Scientist: The target is a DNA-binding transcriptional regulator of the MurR/RpiR family, possibly just one domain of it: MLPFSSPQTSPSIRDLKQLIAERRIDFPALPEKAMRLLLSQPEIIAFGTLQSVARSCGVSGTTIMRLASRSGYSSFKEMKGAFRQYLISVARMNQ

The starting binder is a nanobody: DVQLQASGGGSVQAGGSLRLSCVASQNISALLSLGWYRQVPGSQRERVALIFEDFILYAGSVEGRFTISRDNAKNSIYLQMNNLKPEDSAVYYCRAYTRGPYWGQGTQVTVSS

In silico complex, binder last:
């Protein structure tokens, strides 16, 4: 596991994926389904709202908020920002 | 809020080309992102190409063969598809984001071997 670059930095999506792979974080079925979709299509949350993300994932807004909390984010906005940075990183590797 | 009209699909032999078009009802320069997605029955829609900010992102399976572009004056985005393969057969949807996603109605692309 690579350490975070600085204290107080939001968990990166790459770090989160690693924690999931190492089984250090797991999710109930509905948040897990939502996380799978968001990892495959981060633009859904990067350019979405809480309501539009919930609709896209087929879950409630409360489930999205539980996903954020369980992933180590203090807010939807923080999780959205992390996914936006992830999308940018993927796009840079694709160029 | 944003209406998208997709066109340009059709049938083509493997190795051929098609150009998809999507016309937006509003100024596309104000949108957060623009993209093309495709779907085969029974599967989830997959991202083919996405424009956002100064970035363009392609699915690995289409990189080098497909090109997304935009024409702000015509409120249009395009997908130029070259060297088409049977596995590219799908319904292609354009999408725009502003305050959430807006989808076009889809256009069928069928590639025969």
């Amino acid at each position: 596991m690579l350490p975070f670059s600085s204290p107080q930095t939001s968990p990166s999506i790459r770090d989160l994926k690693q924690l999931i792979a190492e089984r250090r974080i797991d999710f109930p079925a509905l948040p897990e389904k939502a996380m799978r979709l968001l990892l495959s299509q981060p633009e859904i949350i990067a350019f979405g709202t809480l309501q539009s993300v919930a609709r896209s994932c087929g879950v409630s807004g409360t489930t999205i908020m539980r996903l954020a909390s369980r992933s180590g984010y203090s807010s939807f906005k923080e999780m959205k920002g992390a996914f936006r940075q992830y999308l940018i990183s993927v796009a840079r590797m694709n160029q | 809020d944003v209406q998208l009209q997709a066109s340009g699909g059709g049938s083509v032999q493997a190795g051929g080309s098609l150009r998809l078009s999507c016309v937006a009802s509003q100024n596309i320069s104000a949108l957060l992102s623009l993209g093309w997605y495709r779907q085969v029955p029974g599967s989830q829609r997959e991202r083919v190409a996405l424009i956002f900010e100064d970035f363009i992102l392609y699915a690995g399976s289409v990189e080098g063969r497909f090109t997304i572009s935009r024409d702000n004056a015509k409120n249009s985005i395009y997908l130029q598809m070259n060297n088409l393969k049977p596995e590219d057969s799908a319904v292609y949807y354009c999408r725009a984001y502003t305050r959430g996603p807006y989808w076009g109605q889809g256009t069928q692309v069928t590639v025969s071997s």

Numbering runs sequentially along each chain, with no antibody scheme. Where does the nanobody sit?

Colleague: On a mostly helical surface that includes the target's Glu43 and Phe47 and a stretch from Arg84 to Asn94. The binder's framework and CDR3 gather around Glu43, all its CDRs reach Phe47, and CDR2 lies along that later stretch. Every structure and binding effect here is computed, not measured.

Scientist: The first candidate combines Leu32Ile, Phe55Gly and Pro101Leu. Leu32 rests on the target's Phe47, Phe55 covers Ile88, Ala91 and Arg92, and Pro101 grazes Ser52 and Ser56. Is it a worse binder than the starting design, our baseline?

Colleague: Yes, it is predicted to bind far worse, with no reliable placement on the target. Glycine strips away a broad aromatic surface, a plausible cost, but the replacements can't be judged separately.

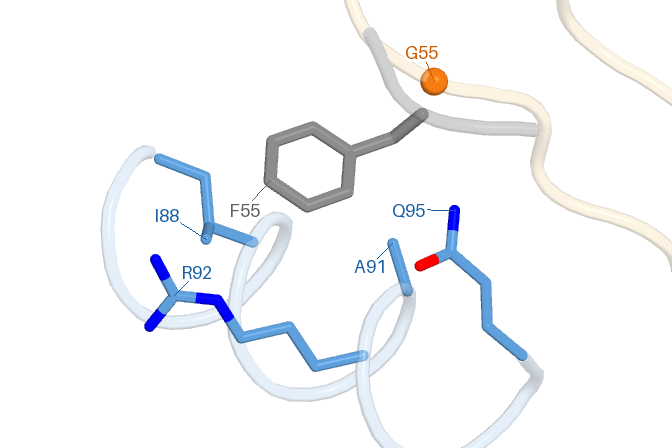
Phe55Gly, overlaid on the earlier pose, near target Ile88, Ala91, Arg92 and Gln95, with the old side chain gray, the new orange and the target blue. These views use one predicted model apiece and draw its polar contacts as dashes; the text counts only contacts that most of the models share.

Scientist: Take Leu50Tyr, Phe55Leu and Tyr97Phe. Leu50 lies against the target's Glu43 and Leu87, Phe55 against Ile88, Ala91 and Arg92, and Tyr97 against Glu43, Ile44 and Phe47. Do they favour binding or disfavour it?

Colleague: They strongly disfavour it in the prediction, and the pose is uncertain. Tyrosine may crowd position 50, or leucine may cover too little at 55.

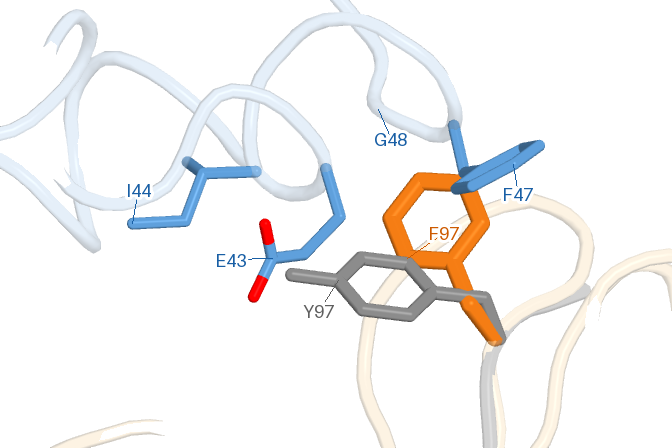
Tyr97Phe, overlaid on the earlier pose, near target Glu43, Ile44, Phe47 and Gly48.

Scientist: Would Ile56Thr, Tyr58Leu and Arg95Tyr help or hurt? Ile56 brushes the target's Ala91, Asn94 and Gln95, Tyr58 has a backbone hydrogen bond to Asn94, and Arg95 forms a salt bridge with Glu43.

Colleague: They are expected to hurt badly. No dependable pose emerges, so contacts can't tell us which is responsible.

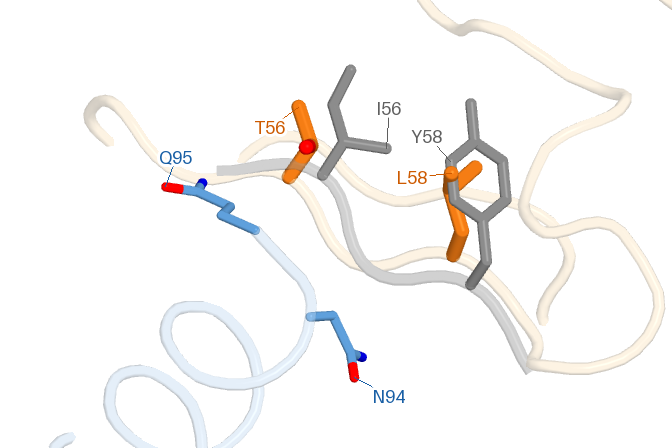
Ile56Thr and Tyr58Leu beside target Asn94 and Gln95.

Scientist: Is Leu32Lys alone, replacing the CDR1 leucine on the target's Phe47, likely to be harmful?

Colleague: Yes, very harmful by the prediction, leaving the binder without a convincing position. A long, positively charged side chain may suit this spot poorly.

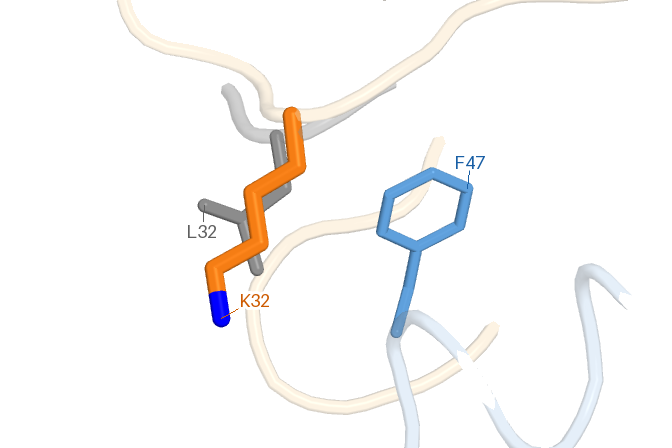
Leu32Lys beside target Phe47.

Scientist: How does Leu50Ser affect affinity? That leucine spans the target's Glu43 and Leu87.

Colleague: Predicted affinity falls sharply, and the complex is poorly defined. Serine is small and polar, so it probably leaves a gap where leucine joins the two parts of the site.

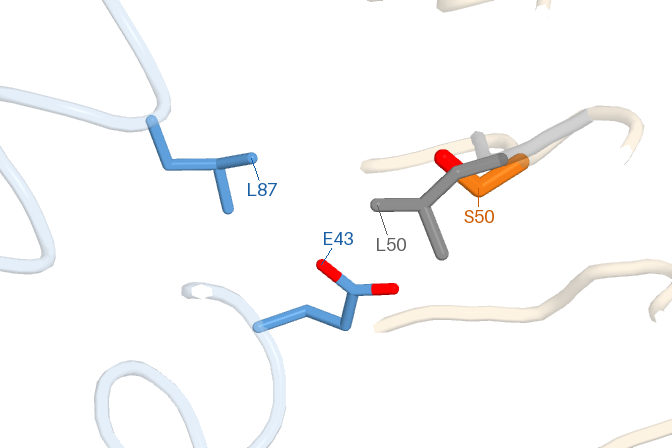
Leu50Ser, overlaid on the earlier pose, near target Glu43 and Leu87.

Scientist: Arg95Lys changes the CDR3 residue paired with the target's Glu43. Is that a worse binder than the baseline?

Colleague: No, it is predicted to bind better, and becomes the baseline. Lysine keeps the positive charge but loses the salt bridge, and only skims the target's Ile44. The contacts don't explain the gain.

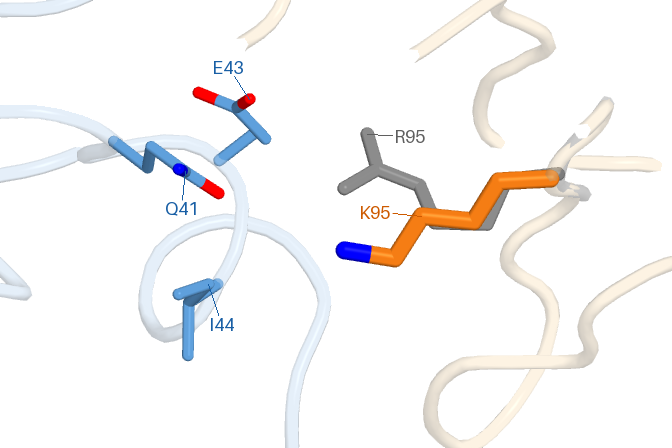
Arg95Lys near target Gln41, Glu43 and Ile44.

Scientist: In this baseline, Tyr97 leans on the target's Glu43 and Phe47. Does Tyr97Phe by itself favour binding?

Colleague: It disfavours predicted binding. Phenylalanine keeps those contacts and also reaches Ile44, so they offer no clear reason why removing the hydroxyl should cost anything.

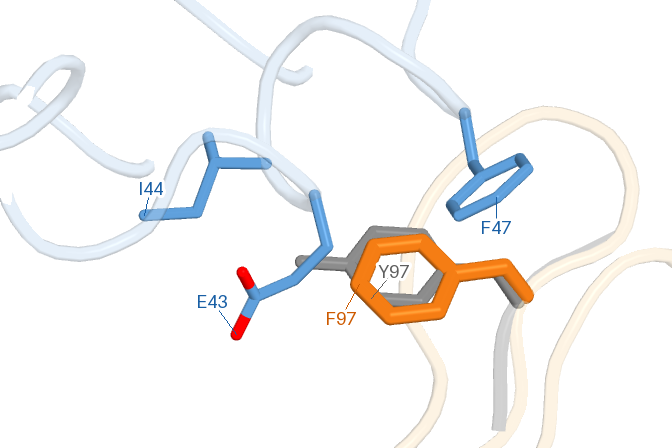
Tyr97Phe near target Glu43, Ile44 and Phe47.

Scientist: Would Tyr97Leu, at that same spot against Glu43 and Phe47, help or hurt?

Colleague: It is computed to hurt greatly, and no trustworthy pose remains. Since phenylalanine costs less, I infer that a flat aromatic ring fits here better than a branched side chain.

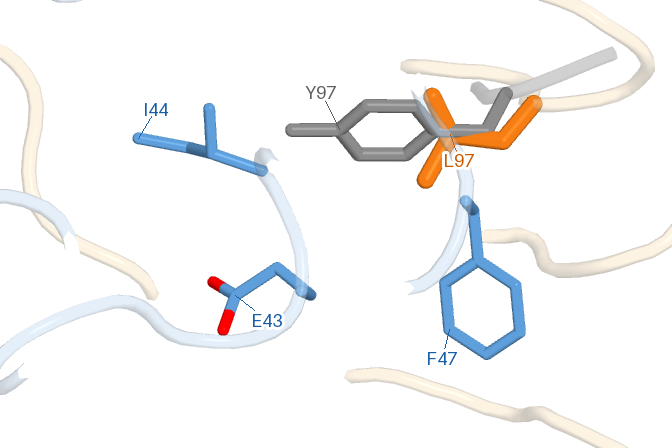
Tyr97Leu near target Glu43, Ile44 and Phe47.

Scientist: Consider Leu32Asp, Tyr97Phe and Arg99Gly. Leu32 touches the target's Phe47, Tyr97 touches Glu43 and Phe47, and Arg99 just reaches Thr49. Likely harmful?

Colleague: No, they are predicted to be beneficial, and all enter the baseline. Asp32 and Phe97 keep their predecessors' contacts, while Gly99 lightly meets Phe47 and Thr49. Tyr97Phe loses on its own, so its partners probably supply the gain, perhaps by reducing positive charge or letting CDR3 bend. Their shares are unknown.

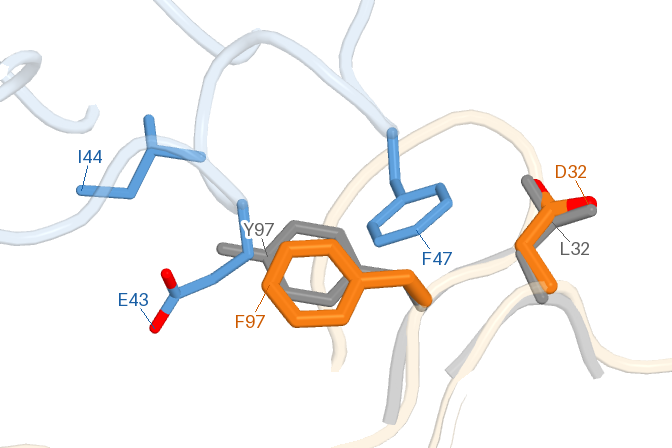
Tyr97Phe and Leu32Asp near target Glu43, Ile44 and Phe47.

Scientist: What do Ser33Ala, Phe55Tyr and Lys95Arg do to affinity? Ser33 contacts the target's Phe47, Phe55 covers Ile88, Ala91 and Arg92, and Lys95 skims Ile44.

Colleague: Predicted affinity increases, making this the baseline. Ala33 stays on Phe47, and Tyr55 keeps the ring's contacts while adding a hydrogen bond to Arg92. The restored Arg95 hydrogen-bonds to Gln41, and the binder's Arg47 regains a bond to the target's Ser40 backbone. These polar links may explain the gain, though no single replacement can claim it.

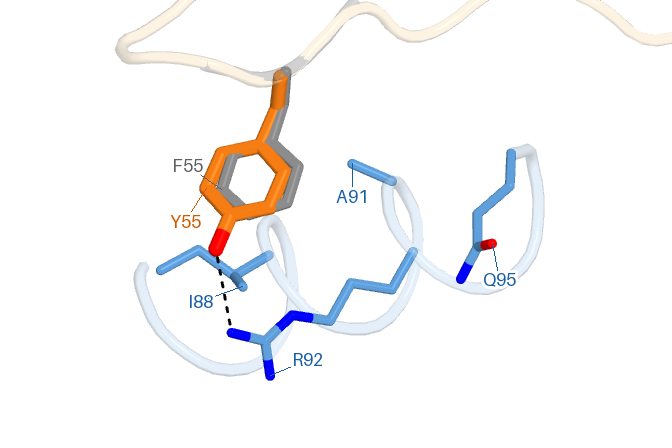
Phe55Tyr near target Ile88, Ala91, Arg92 and Gln95.

Scientist: Now Leu57Ile, Gly99Ser and Gly100Glu. Leu57 lies on the target's Val90, Ala91 and Asn94, Gly99 brushes Phe47, Thr49 and Ser52, and Gly100 hydrogen-bonds to Phe47, backbone to backbone. Is this a worse binder?

Colleague: Yes, far worse in the prediction. Ile57 trades Asn94 for Leu87, and Ser99 grazes only Thr49. Glu100 gains a salt bridge with the target's Arg55, but the backbone bond goes, as do the binder's bonds to Ser40 and Gln41. The glycines may permit a loop shape that larger residues disturb.

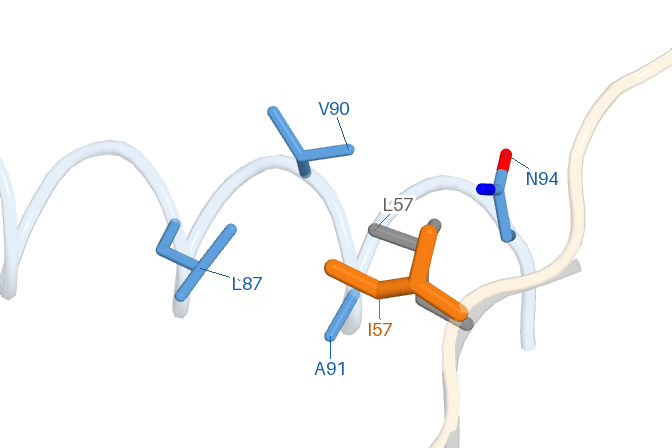
Leu57Ile near target Leu87, Val90, Ala91 and Asn94.

Scientist: Do Tyr55Ile, Arg95Gln and Gly99Ala favour binding? Tyr55 covers the target's Ile88, Ala91 and Arg92 and bonds to that arginine, Arg95 bonds to Gln41, and Gly99 sits lightly by Phe47, Thr49 and Ser52.

Colleague: They are predicted to disfavour it. Ile55 holds only Ile88, Gln95 has no lasting contact, and Ala99 drops Ser52. The binder's Tyr37 settles against Glu43, apparently too little compensation for the lost ring and hydrogen bonds.

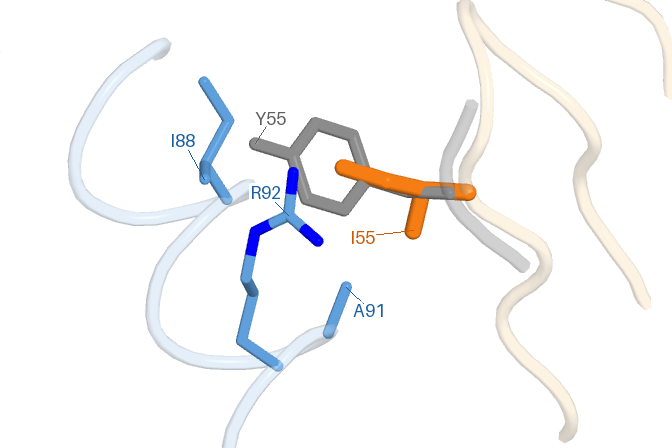
Tyr55Ile near target Ile88, Ala91 and Arg92.

Scientist: Would Leu50Asn help or hurt, where leucine meets the target's Glu43 and Leu87?

Colleague: It is expected to hurt severely. Asn50 leaves Leu87 and only brushes Glu43 and Phe47. The binder's Asp32 leaves Phe47 for a salt bridge with Arg84, and the framework's bonds to Ser40 and Gln41 disappear. Asparagine is close to leucine in size, so nonpolar character seems necessary to keep the interface seated.

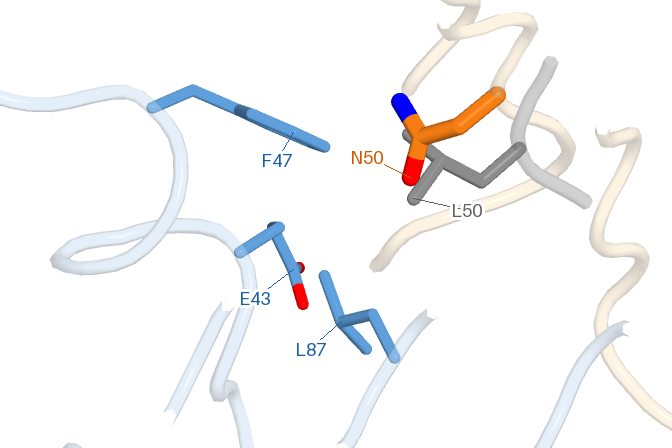
Leu50Asn near target Glu43, Phe47 and Leu87.

Scientist: Are Ala33Phe, Phe97Leu and Gly99Ala likely to be harmful? Each original residue meets the target's Phe47, Gly99 only faintly, and Phe97 also touches Glu43.

Colleague: Yes, the predicted harm is large. Phe33 contacts Glu43 and Phe47, but Leu97 and Ala99 lose Phe47. The binder's Leu50 comes off Glu43, and the framework's bonds to Ser40 and Gln41 break. Added bulk at 33 may displace its neighbours, although leucine at 97 is already suspect.

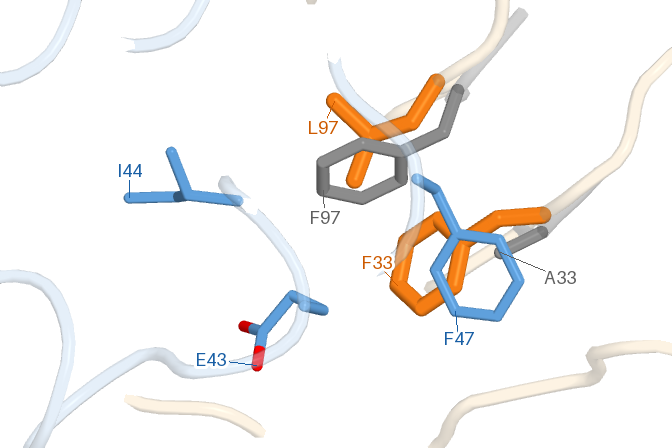
Phe97Leu and Ala33Phe near target Glu43, Ile44 and Phe47.

Scientist: Evaluate Asp32Leu, Tyr55Met and Gly99Trp. Asp32 rests on the target's Phe47, Tyr55 engages Ile88, Ala91 and Arg92, and Gly99 skirts Phe47, Thr49 and Ser52.

Colleague: Computed affinity drops steeply. Leu32 retains Phe47, but Met55 loses Arg92, and Trp99 merely grazes Thr49. The hydrogen bonds from the binder's Arg95 and Gly100 vanish too, suggesting that tryptophan may distort CDR3.

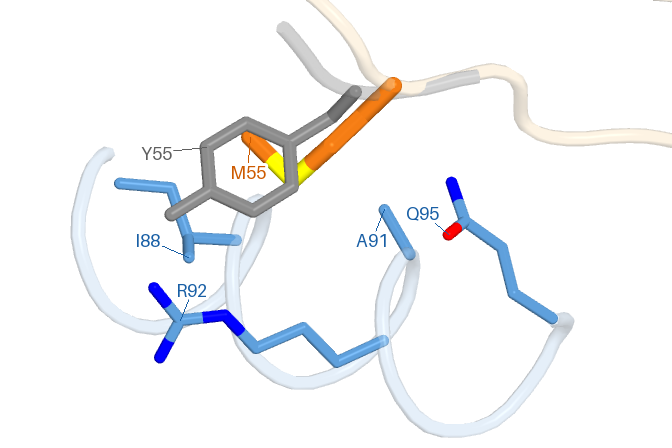
Tyr55Met near target Ile88, Ala91, Arg92 and Gln95.

Scientist: With Asp32Gln, Tyr55Glu and Arg95Glu, is the binder worse than the baseline? Those positions currently contact the target's Phe47, the patch from Ile88 to Arg92, and Gln41, respectively.

Colleague: Yes, it is predicted to bind worse. Gln32 keeps Phe47. Glu55 touches Ala91 and forms a salt bridge with Arg92 but gives up Ile88, while Glu95 finds no stable partner. The new charge pair may not repay the lost ring, and the target's Glu43 could repel Glu95.

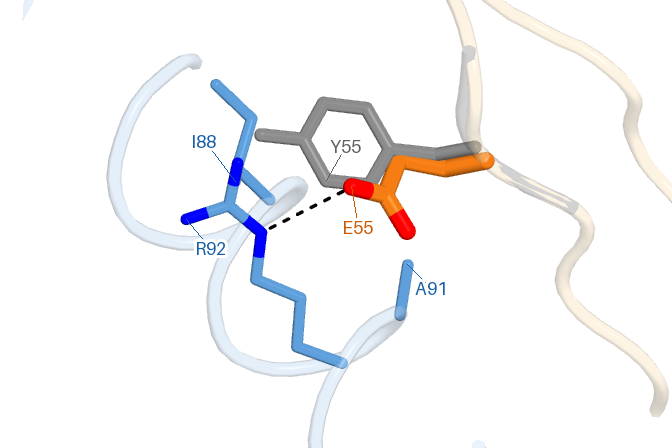
Tyr55Glu near target Ile88, Ala91 and Arg92.

Scientist: Do Phe52Leu, Tyr58Asn and Arg95Thr favour binding? Phe52 spans the target's Phe47, Leu87, Ile88 and Ala91, Tyr58 now only brushes Asn94, and Arg95 bonds to Gln41.

Colleague: They strongly disfavour predicted binding. Leu52 retains only Phe47 and Leu87, Asn58 and Thr95 make no persistent contact, and the binder's Leu50 loses Leu87. Tyr37 gains packing against Glu43, and Tyr55 against the target's Gln95, but the thinner hydrophobic centre probably outweighs that.

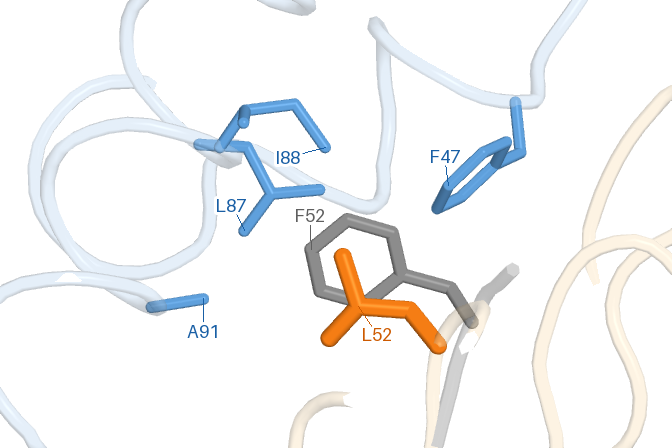
Phe52Leu near target Phe47, Leu87, Ile88 and Ala91.

Scientist: Which design comes out best overall?

Colleague: The one carrying Leu32Asp, Ser33Ala, Phe55Tyr, Tyr97Phe and Arg99Gly, with arginine back at 95. It is predicted to bind far better than the start, with a confidently modelled interface: DVQLQASGGGSVQAGGSLRLSCVASQNISALDALGWYRQVPGSQRERVALIFEDYILYAGSVEGRFTISRDNAKNSIYLQMNNLKPEDSAVYYCRAFTGGPYWGQGTQVTVSS

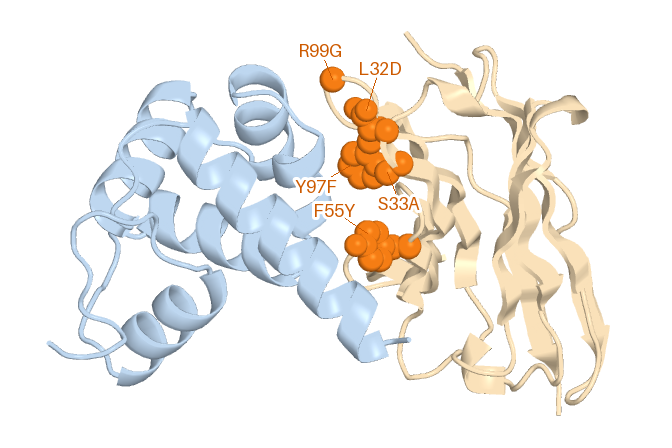
The final complex, with the target pale blue, the binder pale orange and side chains that differ from the start as orange spheres.

Scientist: So what does this target want from a binder?

Colleague: The predictions favour a hydrophobic centre with polar links around it. On the binder, that means Leu50 against the target's Leu87, Phe52 reaching from Phe47 to Ala91, and an aromatic ring at 97 on Glu43 and Phe47. Tyr55 covers Ile88 and bonds to Arg92, with Leu57 beside it on Val90.

Around these, the binder's Tyr37 and Arg47 hold Glu43, Arg45 and Arg95 bond to Gln41, and Glu53 pairs with Arg84. The framework residues and Glu53 are never varied, so their importance is inferred from contacts. The better designs have a positive residue at 95, and the best has aspartate at 32, alanine at 33 and glycines at 99 and 100, though those four choices rest on combined replacements.

The clearest things to avoid are polar residues at 50, lysine at 32 and leucine at 97. Less certainly, the predictions discourage losing the ring at 52 or 55, or adding bulk at 33, 99 or 100. A new salt bridge is no assurance of better predicted binding when packing or hydrogen bonds are lost along the way.